Side-chain chemistry at the interface between a minibinder and PilT

The binding site on the bacterial twitching motility protein PilT posed a problem of mixed chemistry. Aromatic and aliphatic side chains lay beside acidic residues and exposed backbone, so a binder had to cover a nonpolar surface while accommodating the polar groups around it. All structures and changes in binding described here were predicted by computation, and none was measured.

Target sequence: MILADSSIWIDFFKDTNNEKVDALVEYLSRERVISADLVVTEVLQGFRKDSDFLTAVDIFNSIPCHSVLGKEIALKSAENFRSLRKKGITIRKTADMILPTYCIENNIPLLQNDRDFEMIASELDLILL

Starting binder sequence: HEESEEEEESESSEEEYEKLMRIADLLERAIKRREEKGRFNDNYKLLKKLLAFVERKLKRFEQ

Predicted complex (target, then binder):
């Protein structure tokens, strides 16, 4: 099971070719790929035309969606933010700790293309693809 | 091709077409692997929808 981050989906929908978009397609051929409620919102809010939005909604209806927040993950996200700060790494937005914390706590590899996740993985048990 | 804007030189349109063709080929191969294994779960449906999205964009480059 792997989780594909918003950055990968946004690149796909914008026709931005890169090795991470290629990897998404490859994972879809072999692995269970999931999304997250935060990812759904972040990707779908970017569509300007109603027809494109509805097409994207239909696409995401075929992806298992995990609810990634909740009190337990909220607390652990705050702990992880504080731990990284003590090591000289500051993530700009508090909400940006939620998805990686969910992946850490559930041992879910994260397919991504974002420097913030690289920094988190350098100090915490986040598995990056 | 059908559309060429000042800021969107012919090279930009050709590059977009090549990118779409490349991802369509990857999607088609991924779908074929699923079909060969008889795996028609949610990933199969997703791959088919992603290919349909890409094919719709590719139609912009046809006469």
């Amino acid at each position: 099971m792997i989780l594909a981050d918003s950055s990968i989906w946004i690149d796909f929908f914008k026709d931005t070719n890169n090795e991470k978009v290629d990897a998404l397609v490859e994972y879809l051929s072999r692995e269970r790929v999931i999304s997250a409620d935060l990812v759904v919102t972040e990707v779908l809010q970017g569509f300007r035309k109603d027809s494109d939005f509805l097409t994207a909604v239909d696409i995401f209806n075929s992806i298992p969606c995990h609810s990634v927040l909740g009190k337990e993950i909220a607390l652990k996200s705050a702990e992880n933010f504080r731990s990284l700060r003590k090591k000289g790494i500051t993530i700009r937005k508090t909400a940006d700790m939620i998805l990686p914390t969910y992946c850490i706590e559930n041992n879910i590899p994260l397919l991504q293309n974002d420097r913030d996740f690289e920094m988190i993985a350098s100090e915490l048990d986040l598995i990056l693809l | 091709h059908e559309e060429s804007e000042e800021e969107e030189e012919s090279e930009s349109s050709e590059e977009e077409y090549e990118k779409l063709m490349r991802i369509a080929d990857l999607l088609e191969r991924a779908i074929k692997r699923r079909e060969e294994k008889g795996r028609f779960n949610d990933n199969y449906k997703l791959l088919k929808k992603l290919l349909a999205f890409v094919e719709r964009k590719l139609k912009r480059f046809e006469q």

The 63-residue binder presented two helices to the target. The first ran past the target's Asp15 loop and on toward its Ser29, while the second lay against target Trp9, Phe12, Phe13, Leu28 and Ile59. Each variant was made from, and compared with, the best design so far, termed the baseline.

1. The L26K variant was predicted to bind less tightly than the baseline. On the binder's first helix, leucine had rested against target Asp22, and lysine kept that contact while adding a salt bridge. The contacts did not explain the decline, and the mutation was set aside.

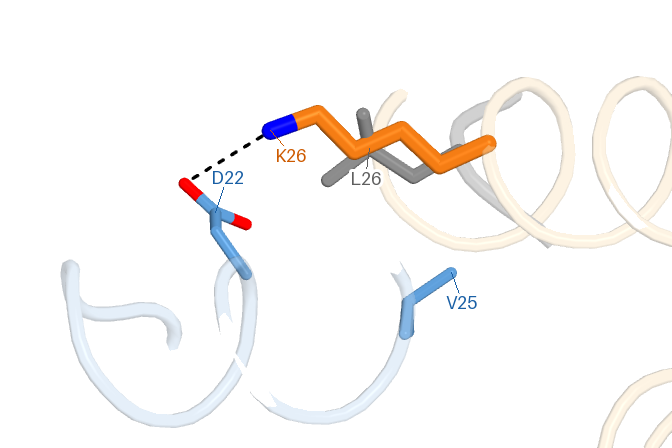
L26K is shown near target Asp22 and Val25, with the old side chain in gray, the new one in orange and target residues in blue. The close-ups each come from a single predicted structure, whose polar contacts are dashed; the text goes by what most predictions agree on, which may be fewer bonds.

2. For the binder carrying R33K, predicted association was on par with the baseline. Lysine preserved this first-helix position's salt bridge to target Glu26 but lost the hydrogen bond to target Ser29, suggesting that the bond contributed little. Arginine was retained.

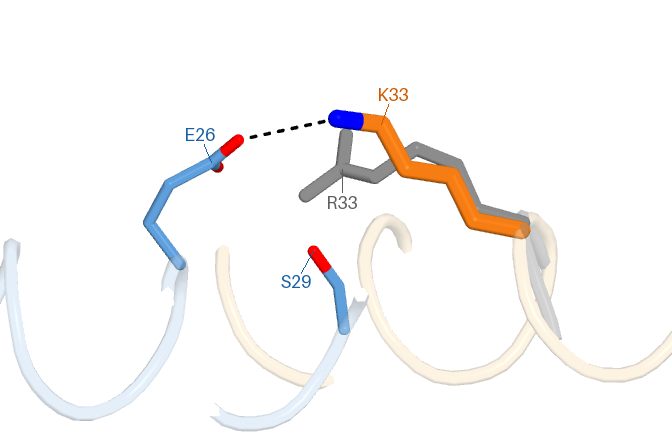
R33K is shown with target Glu26 and Ser29.

3. With R22E+L46M+K57M, computed affinity fell sharply. No reliable complex emerged, so the new contacts were unknown. Binder Arg22 and Lys57 had paired with target Asp22 and Asp15, while binder Leu46, on the second helix, had touched target Leu28, Ser62 and Ile63. Reversing one charge and removing another plausibly hurt, but the effects could not be separated, and the variant was discarded.

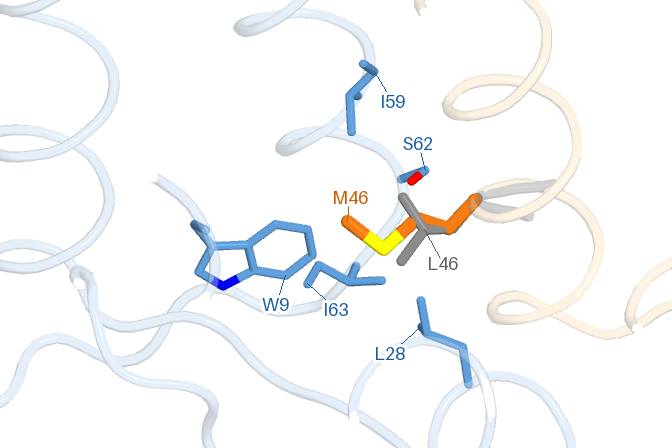
L46M is shown with target Trp9, Leu28, Ile59, Ser62 and Ile63.

4. L46W+K49N was predicted to reduce affinity greatly. Its placement on the target was also uncertain. Tryptophan may have been too bulky for the space beside target Leu28 and Ile63, and asparagine could not reproduce the salt bridge from binder Lys49 to target Asp58. Neither mutation was kept.

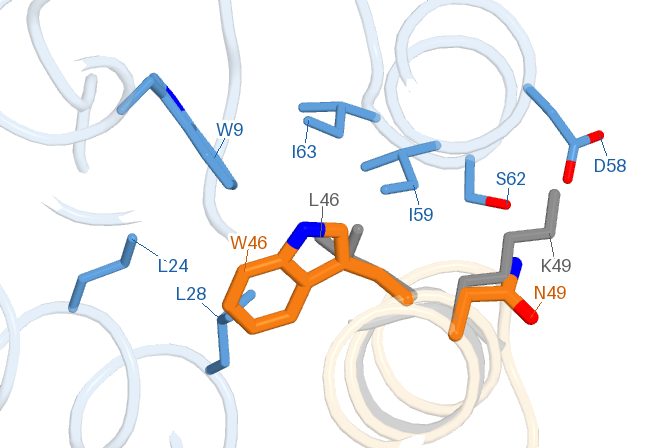
L46W+K49N is overlaid on the baseline's pose, with target residues including Leu28, Asp58, Ser62 and Ile63.

5. The predicted verdict on K19Y+K57R was favorable. On the first helix, Lys19 had touched only target Asn17, whereas tyrosine lay along the loop from Asp15 to Asn17 and hydrogen-bonded to the Thr16 backbone. On the second, Arg57 preserved the bonds to target Asp15 and the Phe13 backbone. Binder Arg22 also gained a hydrogen bond to target Asn17, and binder Arg60 a salt bridge to target Asp15. Fuller coverage of the loop probably helped, although neither mutation was isolated. The pair became the baseline.

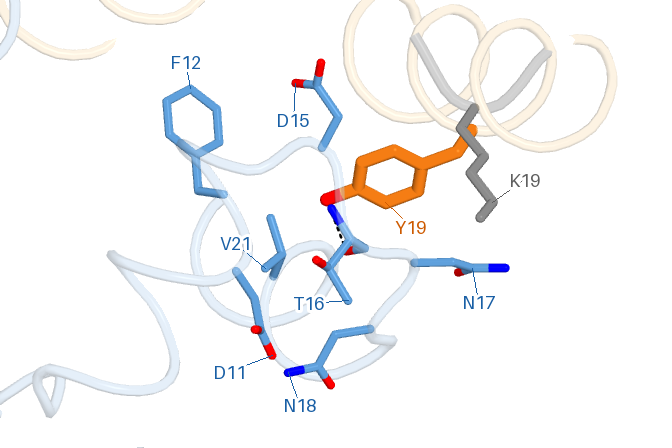
K19Y is shown with target residues including Asp15, Thr16 and Asn17.

6. In E16G+Y19R, the modelled interaction was weaker than in the baseline. Glycine removed an acid close to target Asp15, but also its contact with that residue. Arg19 bonded to the target's Asp15 backbone and touched Asn17, leaving Thr16, and binder Arg60 lost its salt bridge. Reduced loop coverage or glycine's poor helix propensity could have been responsible. The baseline stood.

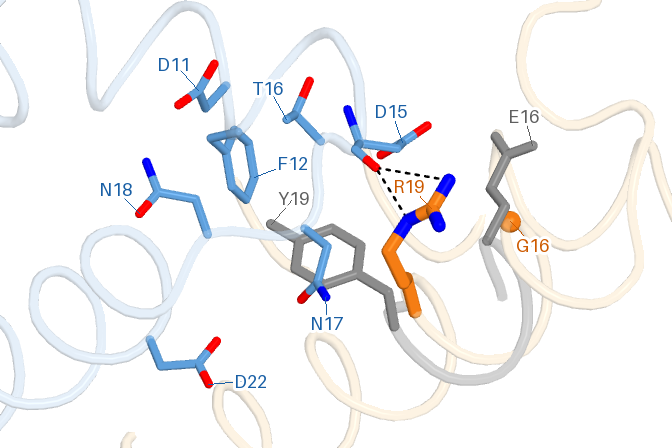
E16G+Y19R is shown with target residues including Asp15, Thr16 and Asn17.

7. The E16D+L46Y+L50F variant was predicted to bind far less tightly. It yielded no dependable binding geometry and was dropped. Aspartate preserved the negative charge near target Asp15, while aromatic rings replaced two second-helix leucines, of which Leu50 had contacted target Trp9, Phe12 and Ile59. Crowding of this nonpolar patch was a plausible but unproven cause.

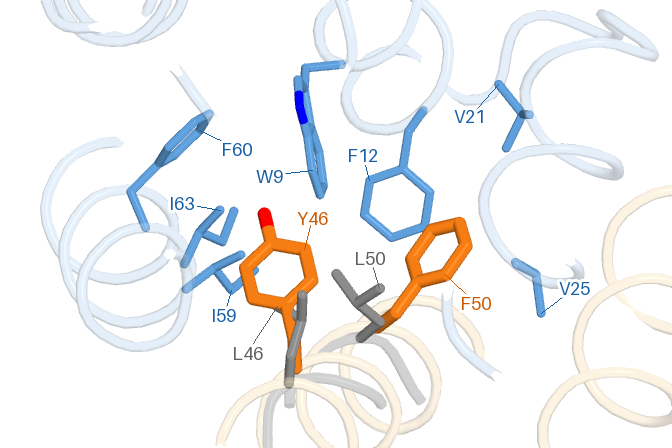
L46Y+L50F is overlaid on the baseline's pose, with target residues including Trp9, Phe12, Ile59 and Ile63.

8. For R22Q+R56L, computed association was disfavored relative to the baseline. Glutamine replaced the salt bridge to target Asp22 with a hydrogen bond and lost the bond to target Asn17. Binder Arg56 had only grazed target Thr55, and leucine made no persistent contact. Binder Arg60 again lost its salt bridge. Weaker charge complementarity was a likely explanation, and both arginines were retained.

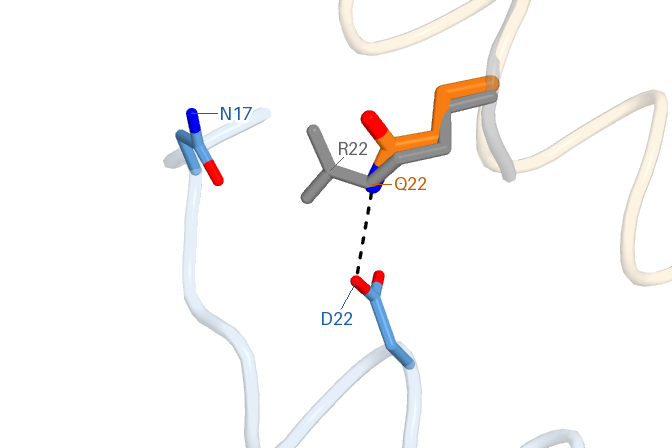
R22Q is shown with target Asn17 and Asp22.

9. When R34N+L46E was introduced, predicted affinity dropped steeply. No trustworthy arrangement of the complex was found, and the pair was rejected. Binder Arg34, on the first helix, had hydrogen-bonded to the backbone of target Leu28 and Ser29. Losing those bonds may have mattered less than placing glutamate against target Leu28 and Ile63, where shedding water from a charge would be costly.

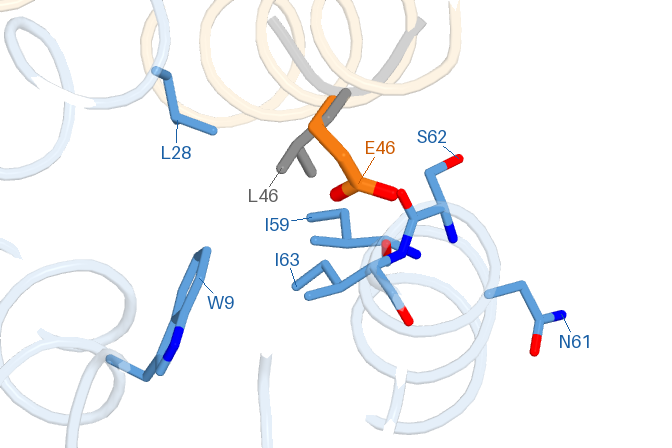
L46E is overlaid on the baseline's pose, with target residues including Leu28, Ile59 and Ile63.

10. R57Y was modelled as a strongly affinity-reducing change. Tyrosine hydrogen-bonded to target Asp52 but gave up the salt bridge to target Asp15 and the bond to the Phe13 backbone. Binder Arg60 also lost its link to target Asp15. This single mutation suggested that position 57 needed a long, positively charged donor, and arginine stayed.

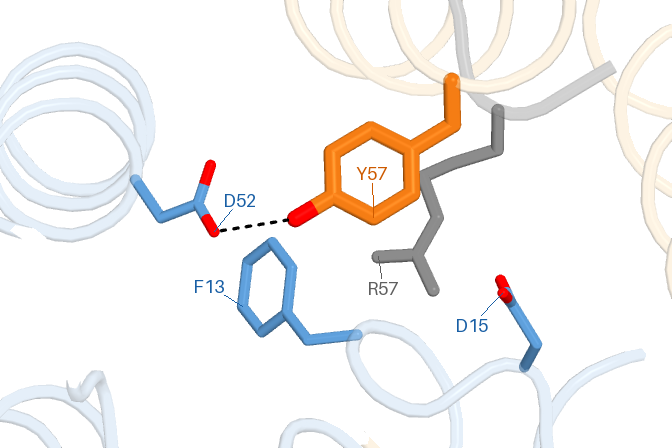
R57Y is shown with target Phe13, Asp15 and Asp52.

11. L26A+R34Q+N43E was, in prediction, neutral. Ala26 still touched target Val25 but no longer Asp22. Gln34 and, on the second helix, Glu43 only brushed the target, giving up backbone hydrogen bonds to its Leu28, Ser29 and Glu31. Those bonds appeared dispensable, unless the mutations offset one another. The baseline was unchanged.

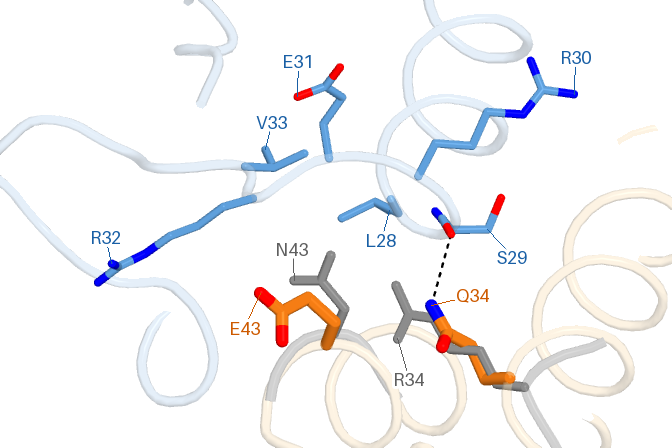
R34Q+N43E is shown with the target segment from Leu28 to Val33.

12. In L26K+L46V+L50M, the predicted interaction was stronger than in the baseline. Val46 kept leucine's contacts with target Leu28, Ser62 and Ile63, while Met50 stayed against target Trp9 and Phe12 and exchanged Ile59 for Leu28. Lys26 touched target Asp22 and Val25 and formed a salt bridge with target Glu26. Because L26K alone had been unfavorable in the starting design, a better fit of compact valine and flexible methionine was a reasonable, though untested, explanation. All three were carried forward.

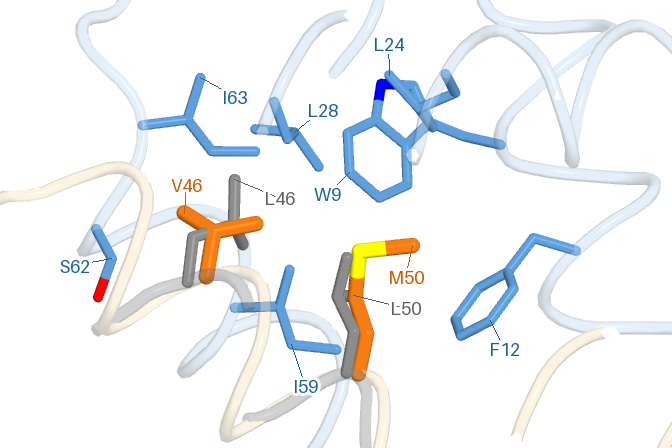
L46V+L50M is shown with target residues including Trp9, Phe12, Leu28, Ile59 and Ile63.

13. The Y19W+R33K+K49I variant was expected to bind about as tightly as the baseline. Trp19 extended its reach to target Phe12 and Val21 but lacked the hydrogen bond to Thr16. Lys33 made no lasting contact, and Ile49 stayed against target Asp58 and Ile59 without lysine's polar bonds. Added packing may have balanced these losses. The variant was not adopted.

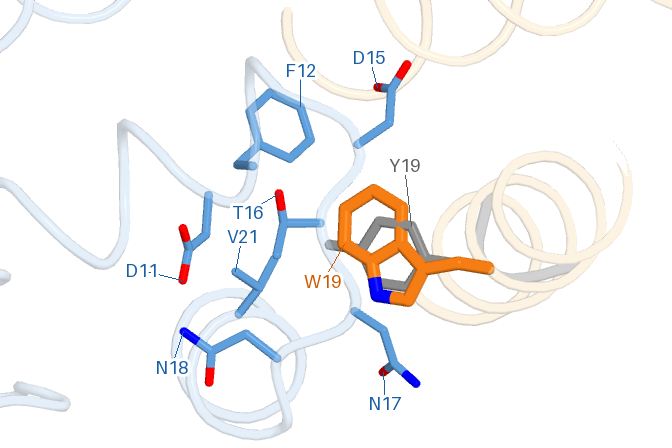
Y19W is shown with target residues including Phe12, Asp15, Thr16, Asn17 and Val21.

14. For the binder carrying R34L, predicted association was favored over the baseline. Leucine gave up the backbone hydrogen bonds to target Leu28 and Ser29 but remained against Ser29, and binder Leu47 gained contact with target Val25. A helix-favoring, nonpolar side chain may have allowed closer packing at a lower desolvation cost. This variant became the baseline.

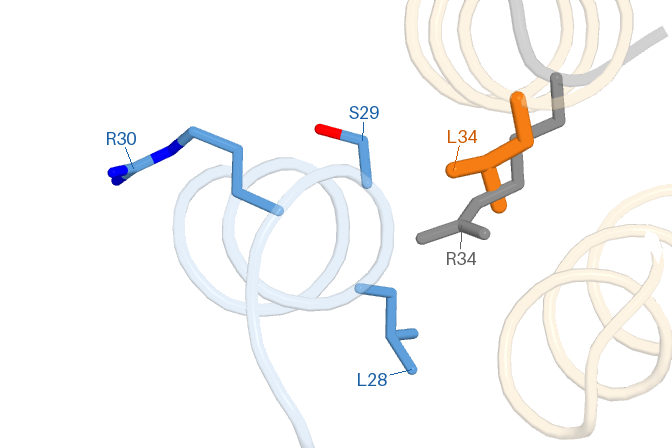
R34L is shown with target Leu28, Ser29 and Arg30.

15. With D42S+K49I, computed affinity held steady. On the second helix, Ser42 only skimmed target Ser62 and Pro64, as aspartate had. Ile49 lost the polar bonds to target Asp58 and Ser62 but still lay against Asp58 and Ile59, suggesting that packing could suffice there. Neither mutation was carried forward.

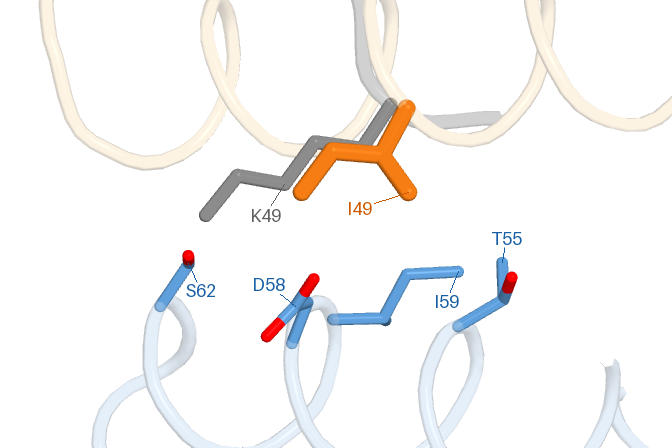
K49I is shown with target Thr55, Asp58, Ile59 and Ser62.

16. E16R+R33K+K49I was predicted to leave affinity about the same. Arg16 removed the like-charge pairing with target Asp15, but touched it without forming a salt bridge. Lys33 made only glancing contact with target Glu26 and Ser29, and Ile49 behaved as before. Any electrostatic gain was apparently small or offset, and the baseline remained.

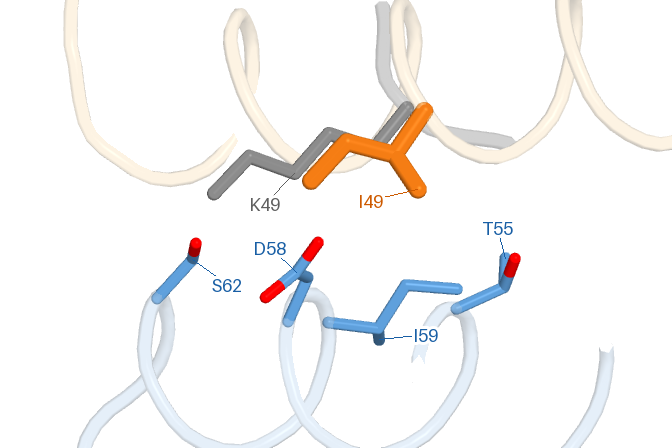
K49I is shown beside target Thr55, Asp58, Ile59 and Ser62.

17. The predicted verdict on K49P+F53V+R60L was unfavorable. Pro49 touched only target Ile59, and Val53 kept target Phe12 while losing Phe13 and Thr55. Position 60 had no stable contact before or after. Binder Arg56 and Arg57 also lost bonds to target Thr55 and Asp52, respectively. Proline may have distorted the second helix, and valine probably covered the aromatic patch poorly. The variant was discarded.

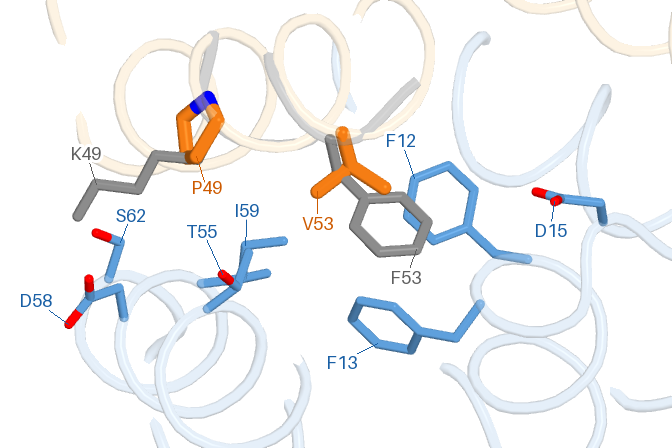
K49P+F53V is shown with target residues including Phe12, Phe13, Thr55 and Ile59.

18. In R33K, the modelled interaction was about as strong as in the baseline. Lysine again kept the salt bridge to target Glu26 and lost contact with target Ser29, repeating its behavior in the starting design. Arginine was retained.

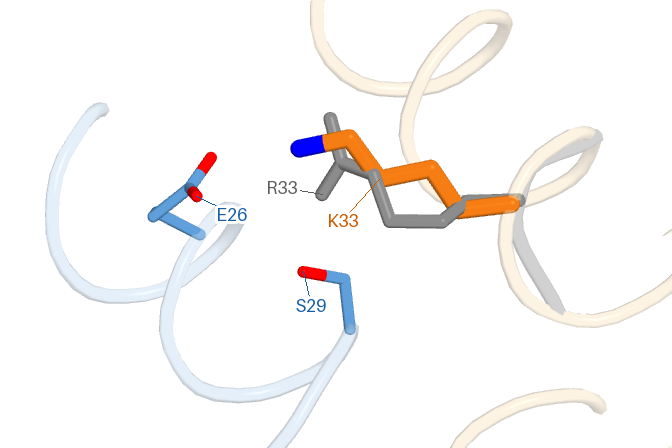
R33K is shown beside target Glu26 and Ser29.

The best design was variant 14, which carried K19Y+L26K+R34L+L46V+L50M+K57R. Its interface was modelled with confidence, and it was predicted to bind far better than the starting design.

Final binder sequence: HEESEEEEESESSEEEYEYLMRIADKLERAIKRLEEKGRFNDNYKVLKKMLAFVERRLKRFEQ

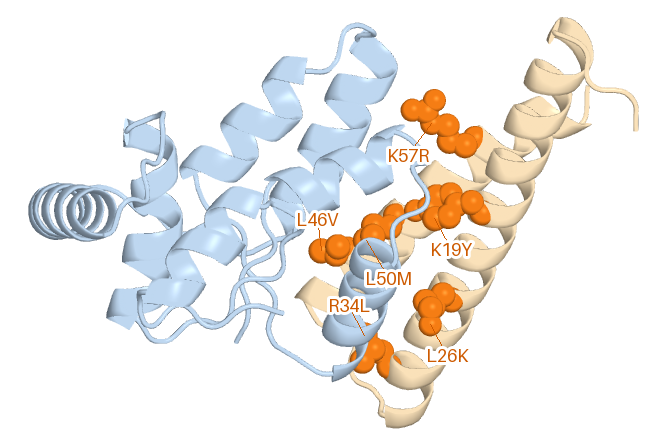
The final complex is shown with the target in pale blue, the binder in pale orange and side chains that differ from the start as orange spheres.

Overall, the predictions favored a nonpolar core on the binder's second helix: compact Val46 against target Leu28 and Ile63, flexible Met50 against target Trp9 and Phe12, and aromatic Phe53 over target Phe12 and Phe13. Around it, they favored an aromatic residue at binder position 19 along the target's Asp15 loop, leucine at 34 beside target Ser29, and positive charges at 57 and 22 facing target Asp15 and Asp22. Position 33 tolerated lysine and position 49 isoleucine, while the value of Lys26 remained unresolved.

The predictions argued against tyrosine at binder position 57 and, on evidence from combined mutations only, against bulky or acidic residues at 46, phenylalanine at 50, a small residue at 53, loss of the positive charge at 22, and glycine or proline within the helices.